The binder covers a mostly helical surface of its target, a four-helix bundle protein from Candidatus Woesebacteria, together with a loop near the target's N terminus. It is an antibody Fv, with VH and VL each numbered sequentially along the chain. All structures and effects on binding here are computational judgments from a model of the interface, and none has been measured.

Target sequence: MSSSFGGIPRSLERGGCHKITKKFPKDELYGVISQLRRASSSVPANIVEGFYRHSTKELINFLFNARGSTGEVIYFLLLSKDLGYIDQERYIKMREKCELLAMSINALINSLNKK

Starting design: VH: QVQLQQPGAELVKPGASVRLSCKASGYTYNIYYIYWVRQRPGQGLQSIGGILFGLGDANFNERFKTKATLTVDKSSSIAYLQLNSLTSEDSAVYYCTRLDFLDPDGRPPYWGQGTLVTVSA VL: DIQMTQTTSSLSASLGDRVTISCRASQDVRHFLNWYQQKPDGTVKLLIYYADELHSGVSSRFSGSGSGTDYSLTIKNLEQEDIATYFCQQAYGFLLTFGGGTKLEIK

Computed backbone of the complex, before any changes:
């Protein structure tokens, strides 16, 4: 039986953050746009890589990295709102989704530590 | 292309136990939740509980804490619901549903077709 | 547990009508609220997620609204195929929970 290793869910790293940054000023291409896209892509990338590892300790380390990247997304969303690139309503919506994801990552880390 | 496969029916006697399966298919190594939901004839959906597939942690609706056990087999991608001490009140359709941990737009709704459990003497 | 309430268990309407189905949560679910359609054959389909986002392939006759504890599903231009039971479901809490359902009938 063959298995697909290219079946990574792609919508997280390309969803809201990639879409909203298309409307940002072009002079942010290497600033806020780049940082927001990098951070949002790092979240799923770390989770998937941790899942490919063999030890619980390694998985936890990658989950810490994913949680850190989620925090970076929240920060750059706030900065984007403060600079006027997204409005308050969009910022709150995206922040709420990121916060729920962070809560899920935290719950997983805590469960793995108790084992 | 996530699919959840459930057997169509189970016939069991009162007082017995039954173990229902939900096989997830799709080429993914993500961590996800499998939730179990029952629907008695003519009634709404009742949440039984959910299990985080990667870890085996389970949460139960208080009503089902002693009735149900949730387990997973990671190697075969099968989640199990075991129901104990069955009575006629447990006759229902039992659905499994899956939420991917990494869904960026919320909780995508992958549902099995349900297993009809009939408890009769 | 977060309890979900749909006080209207059955609703009758005519073809072409606009109907609204209500759902209330026992606490703020922060827009993590989904709507499902269950056909008479038992098939369950997602309609709306995150309170107001239309799931791929779902008719734009369906829309969702609300915030906090109060949410609604609206069906415009009711069609025969819309005869079903409609459930809300919260995804904020660790344990997913459902409303009791609202059965939509054609009069």

Each round makes substitutions in the parent sequence, the best design so far, and is compared with it.

Round 1. What happens with VH Y33F in CDR-H1 and VL E53D in CDR-L2?

Result: Predicted affinity falls. VH Y33 has no stable contact, while VL E53 forms a salt bridge with target K93. Aspartate keeps the charge but may lack the reach. The variant's pose is too uncertain to check this, and either substitution could be responsible.

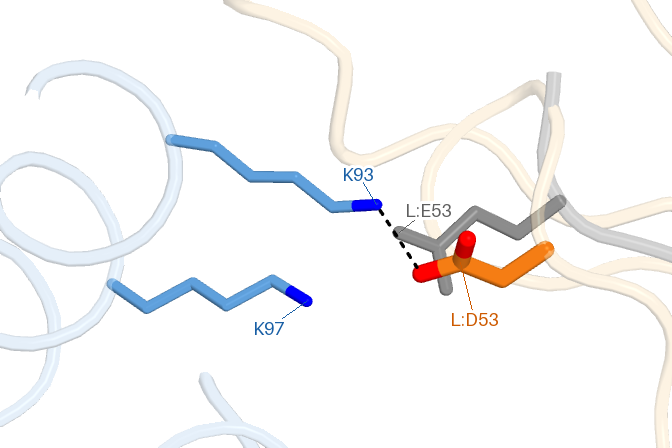
VL E53D beside target K93 and K97, with the old side chain gray, the new one orange and target residues blue. These views use one predicted model apiece and draw its polar contacts as dashes; the discussion ignores those that don't recur across predictions.

Round 2. How does the design respond to VH I31K in CDR-H1, VH L102Y in CDR-H3 and VL A91I in CDR-L3?

Result: It is predicted to bind much more weakly. In the parent, VH I31 lies against target F51, VH L102 against target P9, P44 and I47, and VL A91 grazes target L100. Adding charge or bulk at these nonpolar contacts could disrupt them, but no reliable pose emerges to show how.

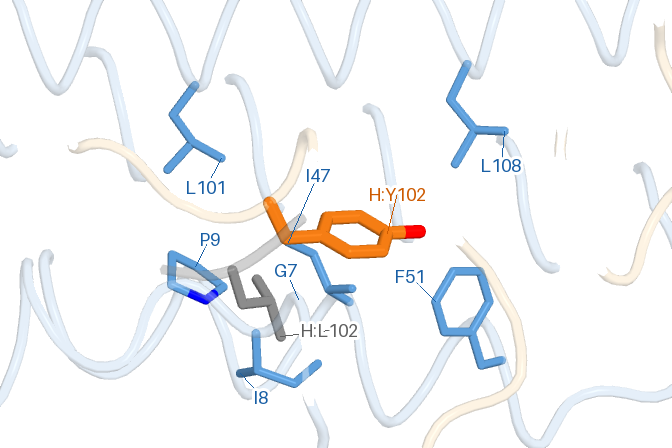
VH L102Y near target P9, I47, F51, L101 and L108.

Round 3. What does VH N30Y do in CDR-H1?

Result: Predicted affinity is essentially unchanged, so the parent stays. The asparagine makes no lasting contact, whereas the tyrosine rests on target G7. The pose shifts and VH D57 gains a salt bridge with target K115, yet these additions bring no net benefit.

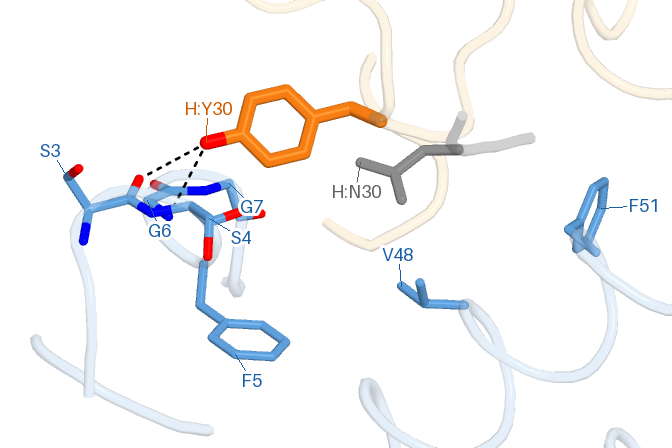
VH N30Y with target S3 through G7, V48 and F51.

Round 4. What comes of VH N30D together with VH D105V in CDR-H3?

Result: The variant is predicted to bind about as tightly, and is not kept. Neither residue at VH 30 holds a contact. VH D105 gives up its salt bridge with target K97, but the valine packs against that lysine, and VL Y50 gains a hydrogen bond to target E96. These gains may offset the lost charge pair.

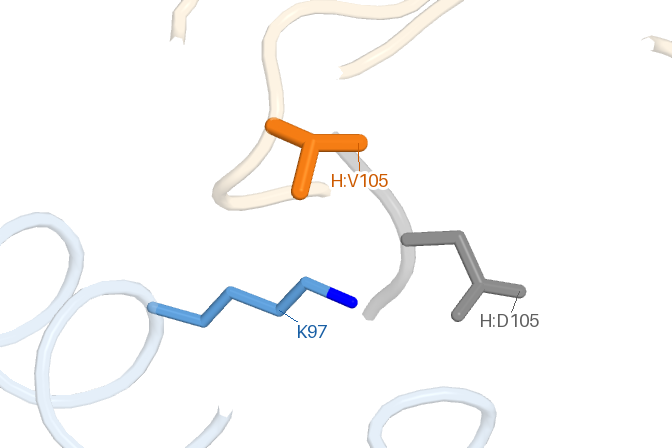
VH D105V beside target K97, with the old binder laid onto the new pose.

Round 5. How do VH P104V in CDR-H3 and VL F32H in CDR-L1 affect binding?

Result: The pair lowers predicted affinity. VH P104 sits against target S11, and VL F32 covers target L100 and the side chains of E96 and K97. A smaller, more polar histidine may cover them less well, though the pose is unreliable and the substitutions cannot be separated.

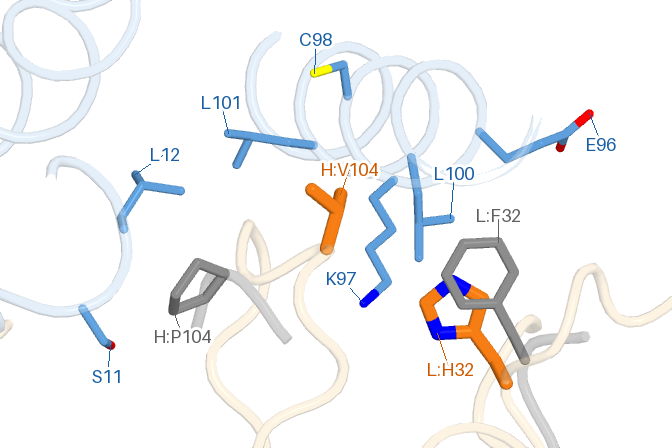
VH P104V and VL F32H laid onto the earlier design's pose, near target S11, E96, K97, L100 and L101.

Round 6. What is the effect of VL Y50Q in CDR-L2?

Result: The design is predicted to bind more weakly. The tyrosine lies against target K93 and K97, whose long hydrocarbon stems suit an aromatic face. Glutamine has no such face, a likely explanation, although its own contacts cannot be placed with confidence.

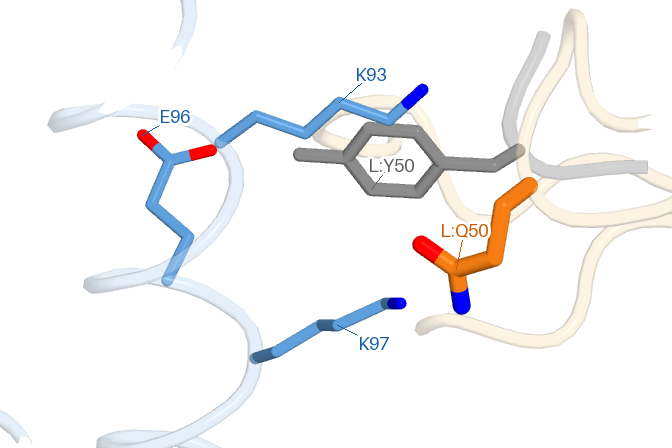
VL Y50Q with target K93, E96 and K97.

Round 7. What happens with VH P104I?

Result: Predicted affinity rises, and the variant becomes the parent sequence. The proline rests on target S11, while the isoleucine reaches target K97 and L101. The added hydrophobic packing appears to outweigh a lost contact between VH L55 and target L112. Valine in round 5 came with another substitution, so it is no clean comparison.

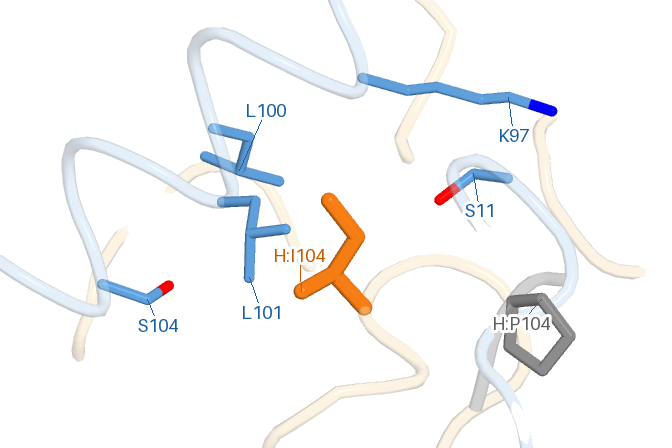
VH P104I near target S11, K97, L100, L101 and S104, with the old binder laid onto the new pose.

Round 8. What follows from VH G54I and L55I in CDR-H2, with VH L99R in CDR-H3?

Result: The design is predicted to bind more tightly, and all three are carried forward. VH I54 packs against target F51, where glycine had no stable contact. VH 55 trades target F51 and L59 for a light touch on L108 and L112, and VH R99 brushes target L100, which leucine did not.

Elsewhere, VH I104 adds target S11, VL H31 hydrogen-bonds to target E96, and VL D52 pairs with target K93. VH I31 loses target I47, and VL F94 loses target A107. Placing a hydrophobic side chain beside F51 plausibly helps, but no single substitution can claim the gain.

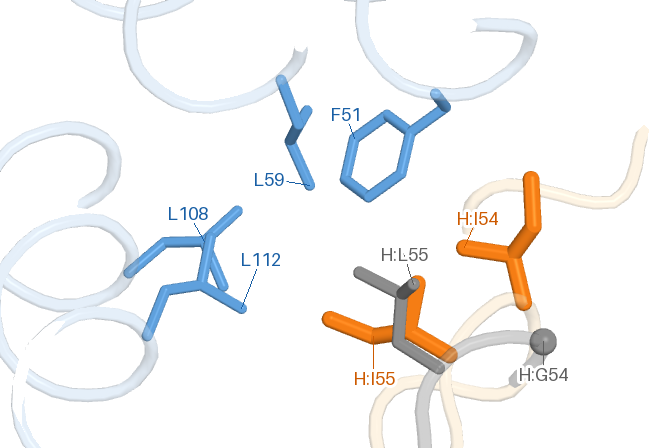
VH L55I and G54I with target F51, L59, L108 and L112.

Round 9. How does the design fare with VH T28F in CDR-H1 and VH F101V in CDR-H3?

Result: Predicted affinity falls sharply. VH 28 moves from grazing target G6 to packing on target S4. VH F101 spans target I47, S104 and L108, of which valine keeps only L108. The pose shifts, and CDR-L1 loses contacts with target E96 and E99. Valine may be too small to hold the binder in place.

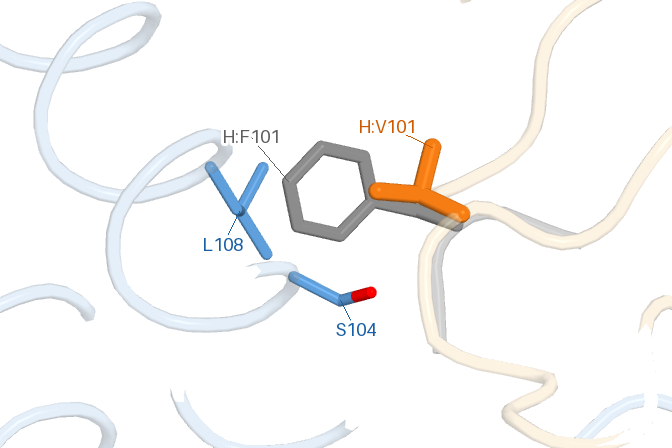
VH F101V with target S104 and L108, the old binder laid onto the new pose.

Round 10. What about VH F101I with VL D52E in CDR-L2?

Result: Weaker binding is predicted. Isoleucine replaces the ring's packing with a backbone hydrogen bond to target S104. VL E52 keeps the salt bridge with target K93 but comes close to the like-charged target E89. The pose shifts, taking VH I104 off target S11. Lost packing and repulsion could both contribute.

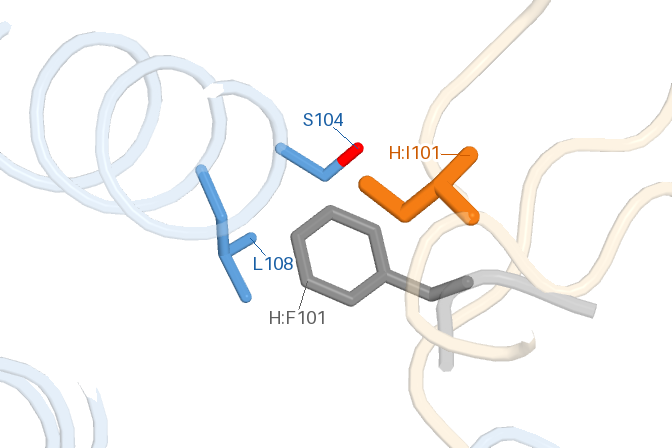
VH F101I with target S104 and L108, the old binder laid onto the new pose.

Round 11. What do VH P108Y in CDR-H3 and VL A91G do?

Result: Predicted affinity rises, and both join the parent sequence. Their own contacts do not explain it: VH 108 has no stable contact before or after, and VL 91 still only skims target L100. Elsewhere, target R10 gains a salt bridge from VH D105 and a hydrogen bond from framework residue VL Y49, while VL F94 regains target A107. The substitutions may act by letting the loops settle differently.

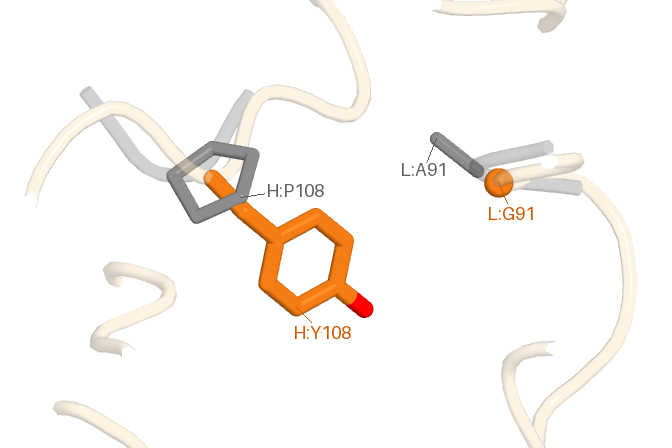
VL A91G and VH P108Y, with no target residue close enough to be drawn.

Round 12. What happens when VH R99L, VH L102Y and VL F32V are combined?

Result: The variant is predicted to bind more weakly. VH 99 loses its faint contacts with target L100 and S104. VH Y102 keeps target P44 and I47 but exchanges P9 for R10. VL V32 just reaches target L100, leaving the E96 and K97 that phenylalanine covered. The pose shifts, and any of these changes could matter.

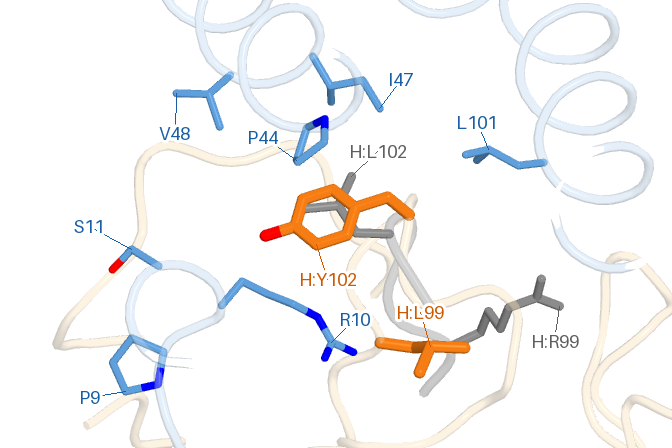
VH L102Y and R99L near target P9, R10, S11, P44, I47, V48 and L101.

Round 13. How do VH F101N and VL F94L in CDR-L3 change things?

Result: There is a large fall in predicted affinity. VH F101 packs against target I47, S104, I105 and L108, whereas asparagine only brushes L108. VL L94 loses the contact with target A107, and in the shifted pose VH L52 and I54 leave target F51. A small polar amide probably suits this hydrophobic patch poorly.

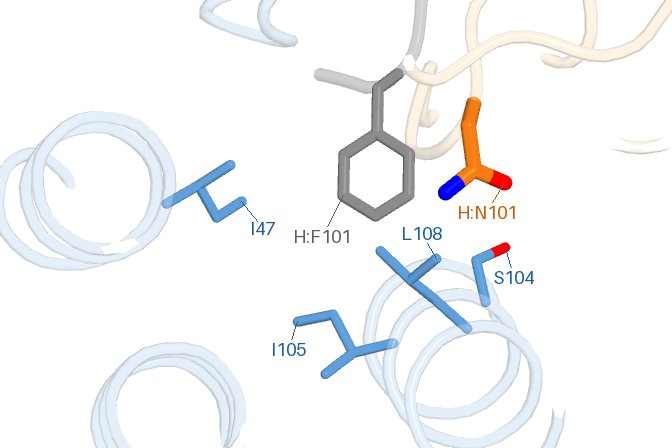
VH F101N with target I47, S104, I105 and L108.

Round 14. What is the effect of VH L102K with VL F94T?

Result: Far weaker binding is predicted. Lysine gives up the leucine's packing on target P9, P44 and I47, only skimming P9 and E13. VL T94 has no stable contact where phenylalanine met target A107. The pose shifts, and VH I104 loses its backbone hydrogen bond with target R10. Both substitutions put polar groups at nonpolar contacts, a likely cause.

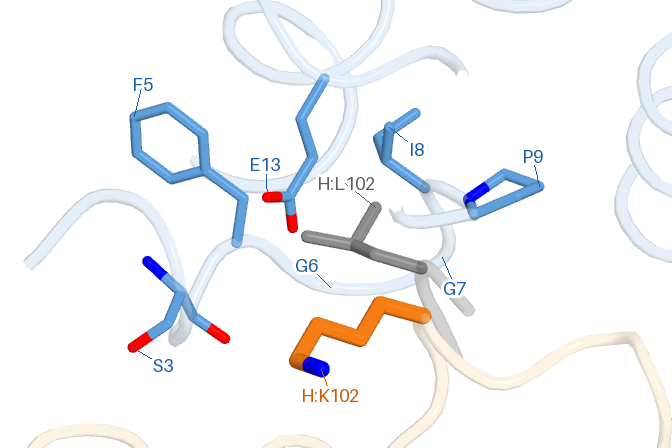
VH L102K with target S3, F5 through P9, and E13.

The best design is the one from round 11, carrying VH G54I, L55I, L99R, P104I and P108Y with VL A91G. It is predicted to bind much more tightly than the start, and its modelled interface is moderately confident.

Final design: VH: QVQLQQPGAELVKPGASVRLSCKASGYTYNIYYIYWVRQRPGQGLQSIGGILFIIGDANFNERFKTKATLTVDKSSSIAYLQLNSLTSEDSAVYYCTRRDFLDIDGRYPYWGQGTLVTVSA VL: DIQMTQTTSSLSASLGDRVTISCRASQDVRHFLNWYQQKPDGTVKLLIYYADELHSGVSSRFSGSGSGTDYSLTIKNLEQEDIATYFCQQGYGFLLTFGGGTKLEIK

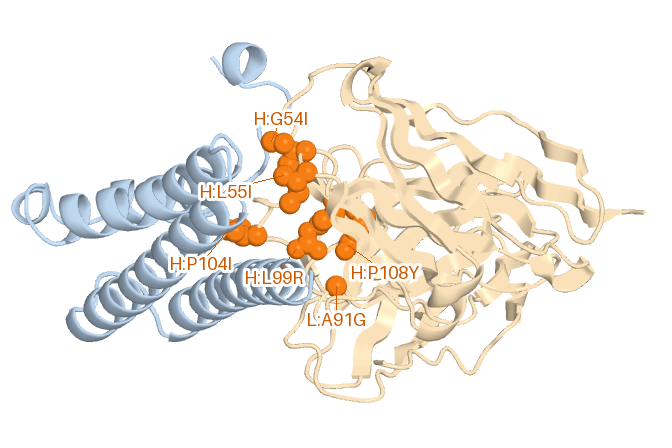
The whole final complex, with the target pale blue, the binder pale orange and side chains that differ from the start as orange spheres.

The predictions favor a hydrophobic CDR-H3 against this target: phenylalanine at VH 101 over target I47, S104, I105 and L108, leucine at VH 102 against target P9, P44 and I47, and isoleucine at VH 104 reaching target K97 and L101. Nonpolar residues at VH 31, 52, 54 and 55 surround target F51. In VL, the favored residues are aromatic: F32 on target E96, K97 and L100, Y50 on target K93 and K97, and F94 on target A107. Complementary charges line the rim, where VH D105 meets target R10 and K97, VH D57 meets target K115, VL R30 meets target E99 and VL E53 meets target K97, although the charge at VH 105 looked replaceable early on.

The predictions argue against shrinking those aromatics, placing polar or charged groups on the hydrophobic patches, or moving an acid toward target E89. Apart from VH P104I and VL Y50Q, these preferences rest on modelled contacts and combined substitutions, so each is an inference.